Mutating an antibody against a Streptomyces zinc-finger protein

The target is a zinc-finger domain-containing protein from Streptomyces, possibly just one domain of it.

Target sequence: MPCTRYRTAITAHIEGDPLPQGVTEEELVTHLTACPDCTRWSKRLRALREATDDLLRRRRSGAPAKPV

Starting antibody Fv: VH: EVQLVESGGGLVQPGGSLRLSCAASEFIVDFFKMSWVRQAPGKGLEWVSVISSTDNTKYADSVKGRFTISRDNSKNTLYLQMNSLRAEDTGVYYCAREHRYIFYYWGQGTLVTVSS VL: DIQMTQSPSSLSASVGDRVTITCQASQDVYNGLNWYQQKPGKAPKLLIFDATNLHTGVPSRFSASGSGTDFTFTISSLQPEDIATYYCHQDYSYSSTFGQGTRLEIK

Modelled complex:
């Protein structure tokens, strides 16, 4: 599987979306275990998402986190 | 369907150790904040620990220094290592996934009994 | 830690009654307050998030209001399947906390 397809699935899933049709949780875990580049890329996205969520929460005066 | 299945509960003596597991399906455990929440028999819910999507961890004061939350991406599994167990640690332990800071998804729980 | 105090601790009501449960936070949690239902032997289930919003699939007889430190949860017309323990939960802090619970029974 090309990394591009997995990176699209990772982006959607980090946003809280269901995994895209044709990409299973097992396939994605297997790919991340075998691909250091996609693992590093996913860690950068997770860090950005978490920082963004924290900023939005503080700005909204204690509003619960919303999808970014 | 998102599913969380806890295991590893059982009977243990005070001072003993136990490791709980939470197997996730339909989502990647490393991508989300994950928590452990416990409930003593006949009592209310108590948050125990959280691990963020960037591996930052927090613990309730009652378990700091004794419990360690972790996860293994290759097995898509969350763990709670419990050391120096006390009678007051007895209860059902749930794993929960935060979705936008809210506990939308819960496992069915695993019972931990700490008794002589 | 932010302390969450529910009232009452237990409550008996008849089918069709309006039921009200309150929750007080020891400090401002803004709208970072959720309500969970737990039936015996089951995991908790989310009912209300962000203080007032019904989670998908939750019946419209459930509602909630409040912000800051004082919150109210209401069942407009109690049904037999609503027998459960109800918990408020603050998610404003990283160390989230639950109220002690309110056990609801049918007379």
């Amino acid at each position: 599987m090309p990394c591009t397809r997995y990176r699209t699935a990772i982006t959607a899933h980090i946003e809280g979306d269901p995994l895209p049709q044709g990409v299973t949780e097992e396939e994605l875990v297997t790919h991340l275990t075998a691909c250091p580049d996609c693992t590093r890329w996913s860690k950068r996205l997770r860090a950005l998402r978490e920082a963004t969520d924290d900023l939005l929460r503080r700005r909204r005066s204690g509003a619960p986190a919303k999808p970014v | 369907e998102v599913q969380l299945v806890e295991s590893g509960g059982g009977l243990v003596q005070p001072g003993g150790s136990l490791r709980l597991s939470c197997a996730a399906s339909e989502f990647i455990v490393d991508f989300f904040k994950m928590s452990w929440v416990r409930q003593a028999p006949g009592k209310g819910l108590e948050w125990v620990s959280v691990i963020s999507s960037t591996d930052n961890t927090k613990y309730a004061d009652s378990v700091k220094g004794r419990f360690t939350i972790s996860r293994d991406n290759s097995k898509n599994t969350l763990y709670l290592q419990m050391n120096s167990l006390r009678a007051e640690d007895t209860g059902v332990y749930y794993c929960a996934r935060e979705h936008r800071y809210i506990f939308y998804y819960w496992g069915q729980g695993t019972l931990v009994t700490v008794s002589s | 830690d932010i302390q969450m105090t529910q009232s009452p601790s237990s409550l008996s009501a008849s089918v069709g009654d309006r039921v009200t449960i309150t929750c007080q936070a020891s400090q401002d949690v803004y709208n970072g307050l959720n309500w969970y239902q737990q039936k015996p032997g089951k995991a908790p289930k989310l009912l209300i998030f962000d203080a007032t919003n019904l989670h998908t699939g939750v019946p419209s007889r459930f509602s909630a209001s409040g912000s800051g430190t004082d919150f109210t949860f209401t069942i407009s017309s109690l049904q037999p399947e609503d027998i459960a323990t109800y918990y408020c939960h603050q998610d404003y802090s990283y160390s989230s906390t639950f109220g002690q619970g309110t056990r609801l029974e049918i007379k």

All structures and outcomes here are computed from models of the interface, not measured. H: and L: mark the antibody's heavy and light chains, unprefixed residues belong to the target, and numbering runs sequentially along each chain.

The starting design lies across a largely helical surface. In CDR-H1, H:Ile28, H:Phe31 and H:Phe32 gather around His13, with H:Phe31 also reaching Ile10, Ile14 and Leu32. H:Lys33 forms a salt bridge with Glu50, which also accepts hydrogen bonds from CDR-H2. Farther along, H:Tyr101 meets Asp54 and Arg57, L:Asp91 pairs with Arg57, and L:Tyr30 rests against Ser61 and Gly62.

1. Does L:Y92Q make the antibody stick better to the target? Prediction: yes, binding improves. In CDR-L3, the tyrosine only grazes Arg57, whereas glutamine hydrogen-bonds to Arg60. The pose shifts, and L:Tyr30 and L:Asn31 also engage Arg60, while H:Asn76 loses its bond to Glu25. A flexible amide can accept hydrogen bonds from arginine, and recruiting Arg60 probably explains the gain. This mutation is carried into the running best.

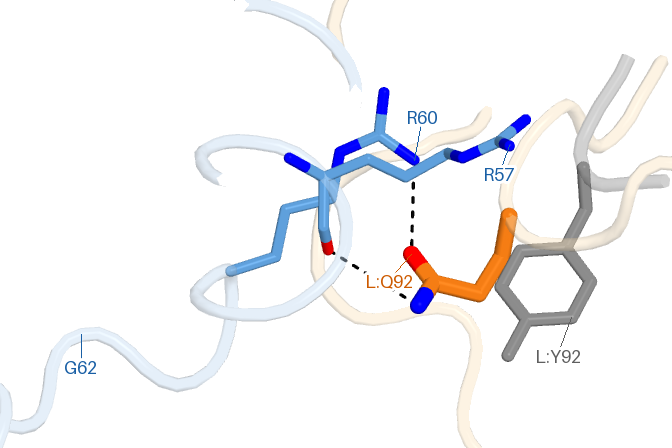
L:Y92Q near Arg57, Arg60 and Gly62, with the old side chain gray, the new one orange and target residues blue. These views use one predicted model apiece and draw its polar contacts as dashes; the description keeps to bonds found in a majority of the models.

2. Good or bad for binding: H:R100Y? Prediction: bad. This CDR-H3 arginine forms a salt bridge with Asp53, despite lying near the like-charged Arg49. Tyrosine touches Asp53 but cannot pair with its charge, and the H:Lys33 bridge to Glu50 also goes. A new bridge from L:Asp50 to Arg60 apparently does not compensate.

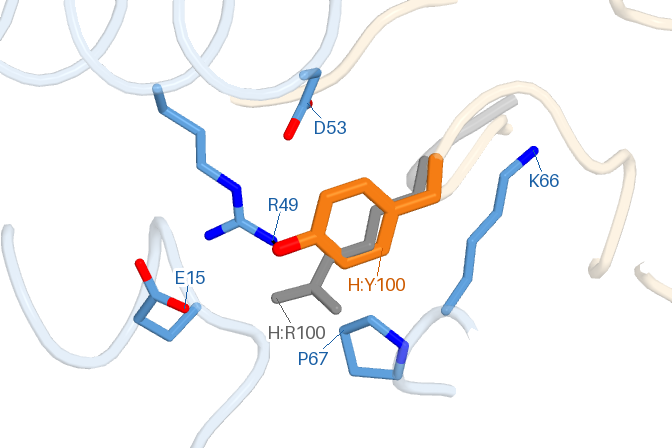
H:R100Y with Glu15, Arg49 and Asp53.

3. Which binds more strongly, H:R100I or the running best? Prediction: the running best. Isoleucine trades the salt bridge for simple contact with Asp53 and Arg57, and Glu50 loses its links to H:Lys33 and H:Ser52. A hydrocarbon side chain seems a poor partner for this charged patch, even though it removes the positive charge beside Arg49.

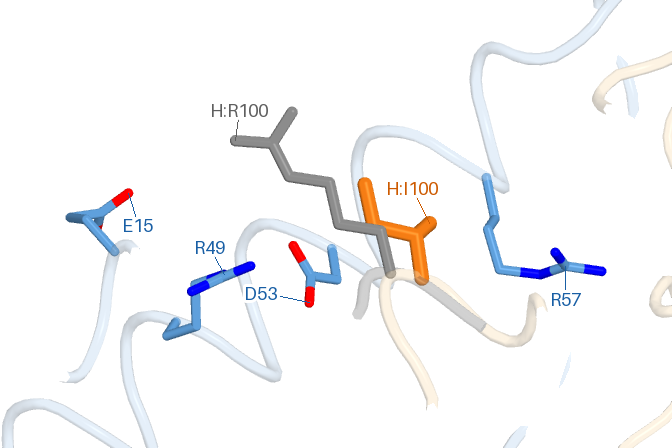
H:R100I with Arg49, Asp53 and Arg57.

4. Is L:D91E bad news for binding? Prediction: yes, it is. In the running best, this CDR-L3 aspartate makes a backbone hydrogen bond with Arg57 and a salt bridge with Arg60. Glutamate keeps the charge but makes neither, only brushing Arg57, and the pose shifts. Its extra methylene probably puts the carboxylate out of position.

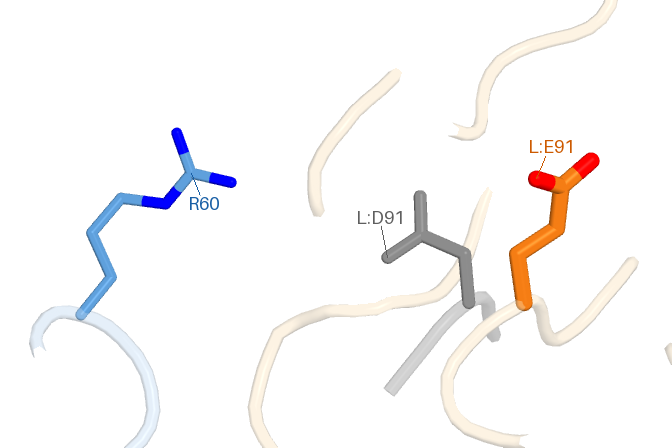
L:D91E with Arg60.

5. Is L:G32W deleterious to binding? Prediction: yes, deleterious. The CDR-L1 glycine hardly meets Arg60, while tryptophan lies against Arg57, Ser61 and Ala63. However, the pose moves, H:Ile28 leaves Val29, and Glu50 loses H:Lys33 and H:Ser52. The new local contacts seem to come at the expense of the heavy chain's fit.

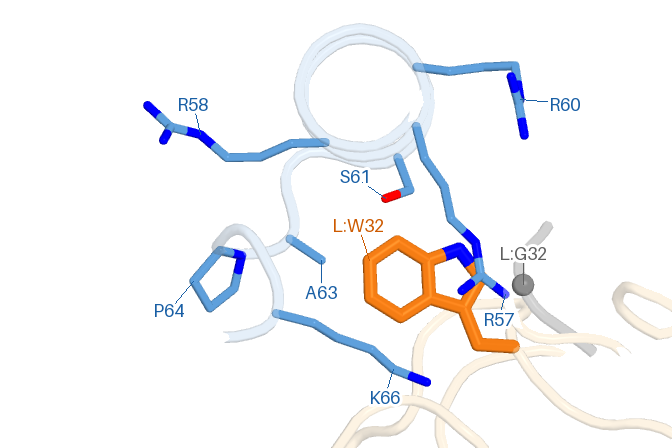
L:G32W with Arg57, Arg60, Ser61 and Ala63.

6. Does H:F32Y help the antibody hold the target? Prediction: no, it makes binding worse. The CDR-H1 phenylalanine sits against His13, and tyrosine hydrogen-bonds to that residue's backbone instead. Nothing is lost elsewhere, so the contacts do not clearly explain the result. The site may prefer a plain nonpolar ring, since a hydroxyl must shed water to enter.

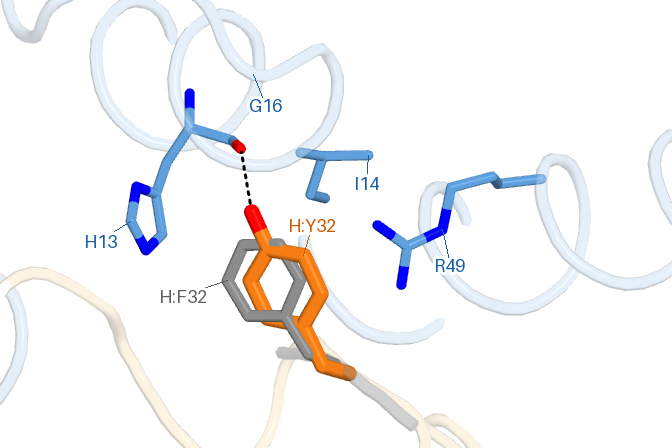
H:F32Y with His13, Ile14 and Gly16.

7. Good or bad for binding: L:S93E? Prediction: neither. Serine and glutamate both stay at the fringe of Arg57, so the added charge in CDR-L3 finds no partner. The H:Lys33 bridge to Glu50 disappears here too, a warning that its loss alone need not explain earlier outcomes. The running best is unchanged.

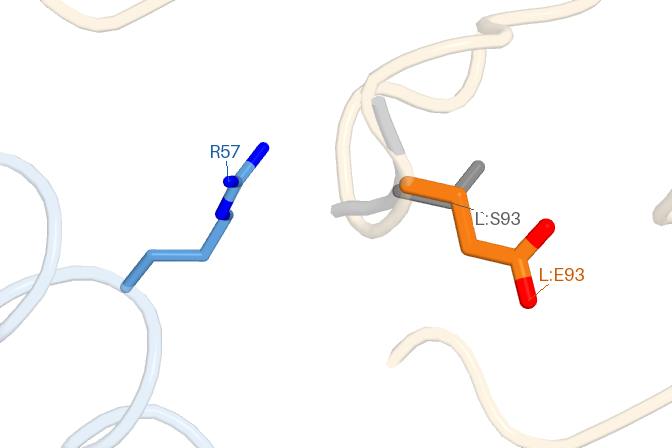
L:S93E with Arg57.

8. Rank L:Y94W against the running best: which binds more strongly? Prediction: the running best does. The CDR-L3 tyrosine only skims Arg57, whereas the larger tryptophan reaches Glu50. H:Lys33 loses its bridge to that glutamate, and L:Asp91 its backbone bond with Arg57. The indole may be crowding a region better served by polar partners.

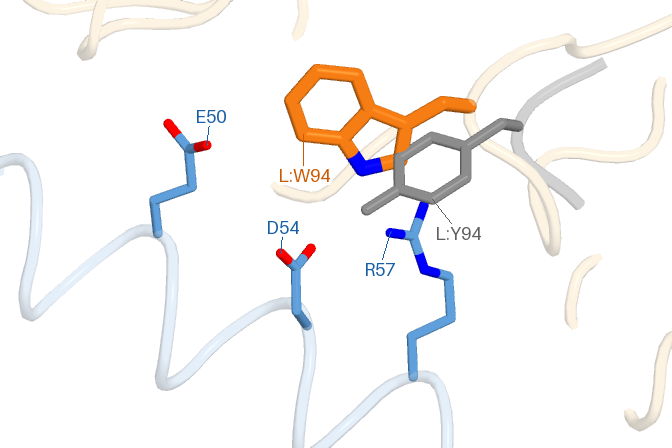
L:Y94W with Glu50, Asp54 and Arg57.

9. Is H:K33R bad news for binding? Prediction: no, it is very good news, a large gain. At this CDR-H1 position, arginine keeps lysine's salt bridge with Glu50 and adds close contact with it. Its broad, flat guanidinium group plausibly fits the carboxylate better. The H:Phe27 backbone gains a bond to Glu25, although H:Ser52, H:Ser53 and H:Thr54 give up hydrogen bonds. The running best now carries L:Y92Q + H:K33R.

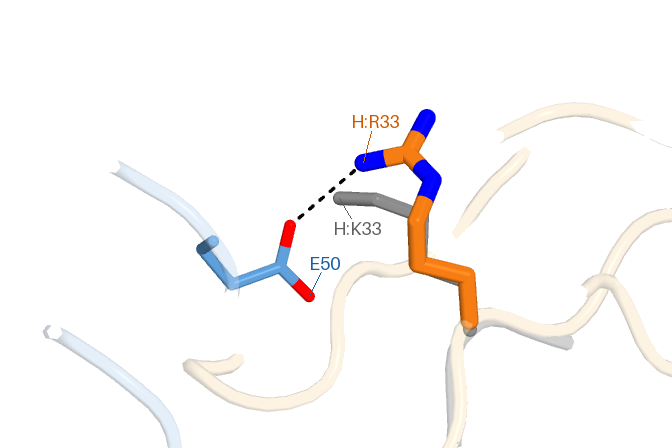
H:K33R with Glu50.

10. Is H:I28L deleterious to binding? Prediction: no, it is neutral. The CDR-H1 isoleucine nestles against His13, Leu28 and Val29, with backbone hydrogen bonds to His13 and Glu25. Leucine keeps nearly all of this, merely touching Glu25 instead of bonding to it. Either branched hydrocarbon seems to suit the patch, and isoleucine stays.

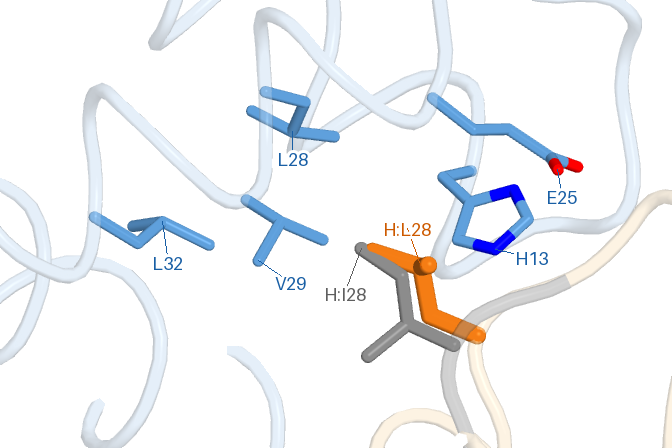
H:I28L with His13, Glu25, Leu28 and Val29.

11. Does H:I28K make the antibody stick better? Prediction: no, binding weakens. Lysine still reaches His13 and Val29, but contact with Leu28 goes, as do the backbone bonds to Glu25 from this position and H:Phe27. It forms no salt bridge with Glu25. Taken with round 10, this suggests that the position needs nonpolar bulk.

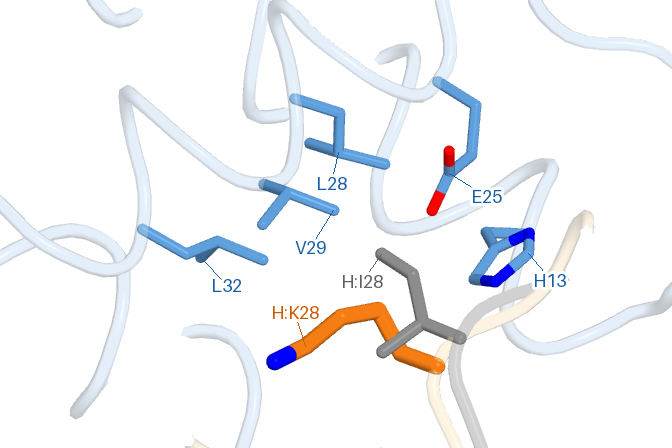
H:I28K with His13, Glu25, Leu28 and Val29.

12. Good or bad for binding: H:F32M? Prediction: bad, by a wide margin. Phenylalanine now covers both His13 and Gly16, while methionine retains only His13. Next door, H:Arg33 loses its hold on Glu50. A rigid ring may both fill the site and steady CDR-H1, and since tyrosine also falls short, the preference appears specific to phenylalanine.

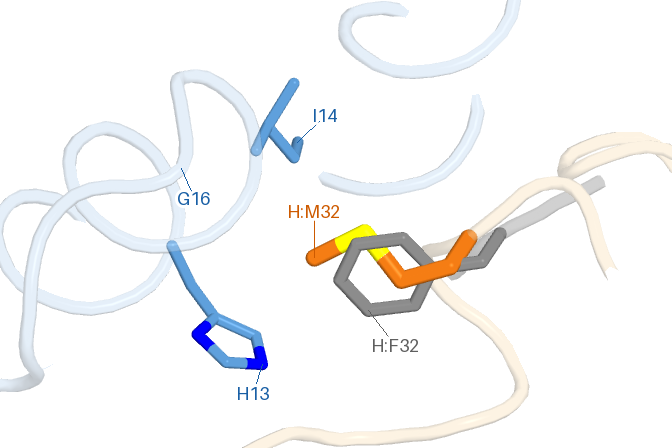
H:F32M with His13, Ile14 and Gly16.

13. Which binds more strongly, L:D91Q or the running best? Prediction: the running best is stronger. Glutamine gives up aspartate's salt bridge with Arg60 and backbone bond with Arg57, leaving only faint contact with each. L:Gln92 picks up a backbone bond to Arg57, apparently not enough to compensate. Both glutamine and glutamate are longer than aspartate, so a short acidic side chain seems to fit best.

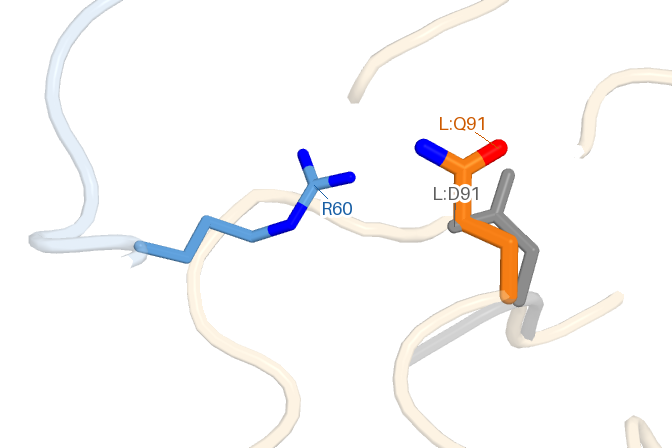
L:D91Q with Arg60.

14. Is H:D30G bad news for binding? Prediction: no, neither good nor bad. In the running best, this CDR-H1 aspartate has little contact with Arg46. Glycine makes a backbone hydrogen bond to that arginine, as does H:Ser53. The acidic side chain looks dispensable, but with no predicted gain the mutation is not kept.

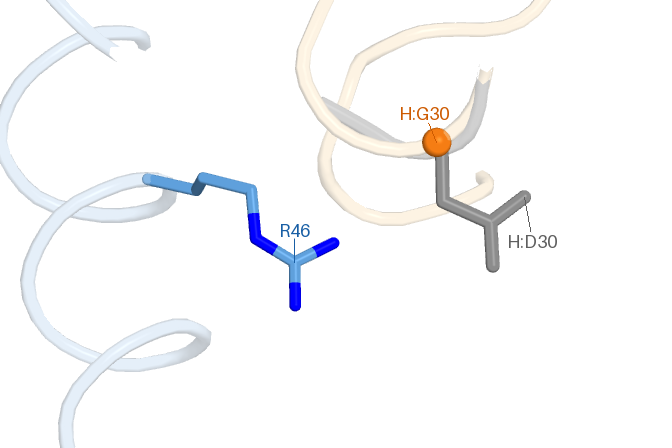
H:D30G with Arg46.

15. Is L:G32A deleterious to binding? Prediction: yes, strongly so. Alanine, like glycine, scarcely reaches Arg60, so the local contacts do not explain the large drop. Elsewhere, H:Arg33 lets go of Glu50 and H:Tyr101 leaves Asp53. Since both alanine and tryptophan do poorly, CDR-L1 may need a backbone shape or close fit that only glycine allows.

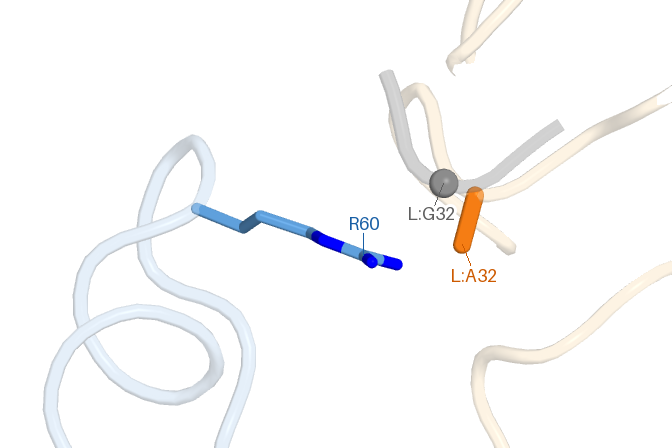
L:G32A with Arg60.

16. Does H:F27L tighten the antibody's grip? Prediction: no, it loosens it. The CDR-H1 phenylalanine hydrogen-bonds to Glu25 through its backbone. Leucine loses that bond and stays at the margin of His13 and Glu25, while H:Phe32 slips off Gly16. The ring's role is probably indirect, holding the loop in shape.

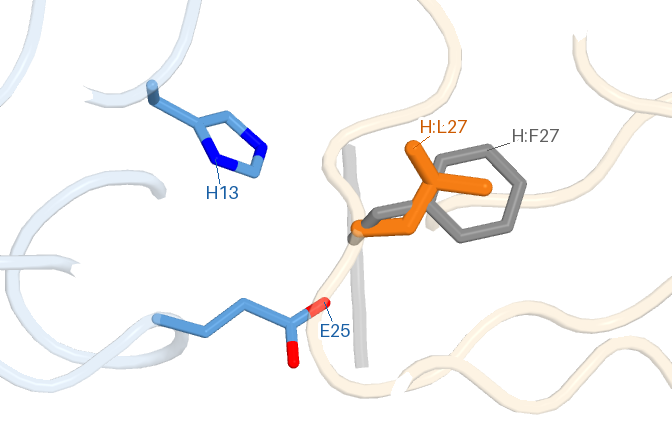
H:F27L with His13 and Glu25.

17. Good or bad for binding: H:R100S? Prediction: very bad. Serine replaces the salt bridge to Asp53 with a hydrogen bond. H:Tyr101 also loses Asp53, H:Arg33 its bridge to Glu50, and H:Phe32 its contact with Gly16. With aromatic, aliphatic and small polar replacements all falling short, arginine's combination of reach and charge appears to matter.

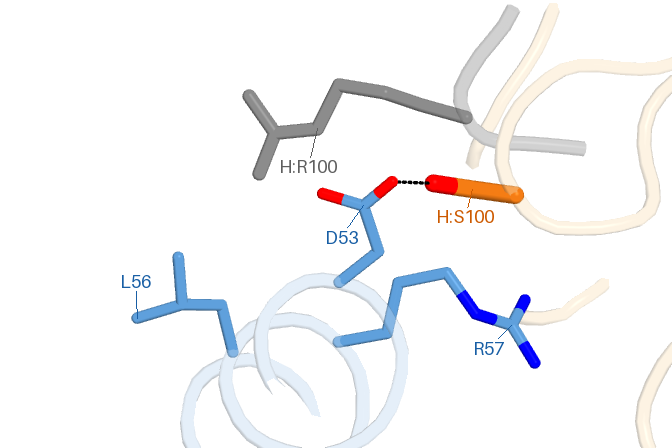
H:R100S with Asp53, Leu56 and Arg57.

18. Rank L:Y30I against the running best: which binds more strongly? Prediction: neither, they look equivalent. In CDR-L1, isoleucine rests against Arg60 and Ser61 just as tyrosine does, so an aromatic ring seems unnecessary. The H:Arg100 bridge to Asp53 is lost without a clear penalty, suggesting that arginine there contributes more than that pairing. Tyrosine stays.

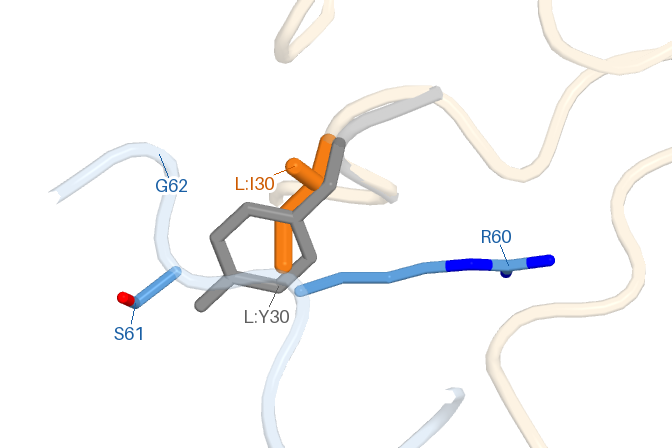
L:Y30I with Arg60, Ser61 and Gly62.

The best design overall is L:Y92Q + H:K33R, from rounds 1 and 9. It is predicted to bind far better than the starting design, and its interface is modelled with confidence.

Final sequence: VH: EVQLVESGGGLVQPGGSLRLSCAASEFIVDFFRMSWVRQAPGKGLEWVSVISSTDNTKYADSVKGRFTISRDNSKNTLYLQMNSLRAEDTGVYYCAREHRYIFYYWGQGTLVTVSS VL: DIQMTQSPSSLSASVGDRVTITCQASQDVYNGLNWYQQKPGKAPKLLIFDATNLHTGVPSRFSASGSGTDFTFTISSLQPEDIATYYCHQDQSYSSTFGQGTRLEIK

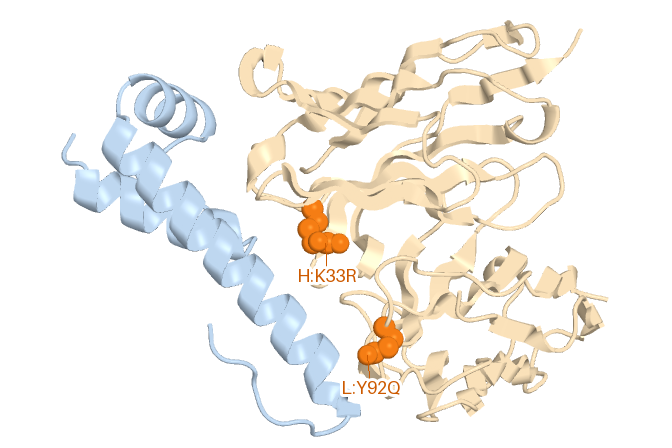
The final complex, with the target pale blue, the antibody pale orange and the side chains that differ from the start as orange spheres.

What does this target want from a binder? Around His13 and its nonpolar neighbors, the predictions favor hydrophobic side chains in CDR-H1: isoleucine or leucine at H:28 and phenylalanine at H:32, with H:Phe27 probably supporting the loop. H:Phe31 makes broad contact there too, although no round tests it.

Along the charged helical stretch, they favor complementary partners of the right shape: arginine at H:33 for Glu50, arginine at H:100 for Asp53, aspartate at L:91 for Arg57 and Arg60, and glutamine at L:92 for Arg60. H:30, L:30 and L:93 each tolerate the replacement tried.

The predictions argue against adding a side chain at L:Gly32, lengthening L:Asp91, enlarging L:Tyr94, putting lysine at H:28, or replacing H:Arg100, H:Phe27 or H:Phe32. A new local contact is not enough, because several variants gain one and still have weaker predicted binding.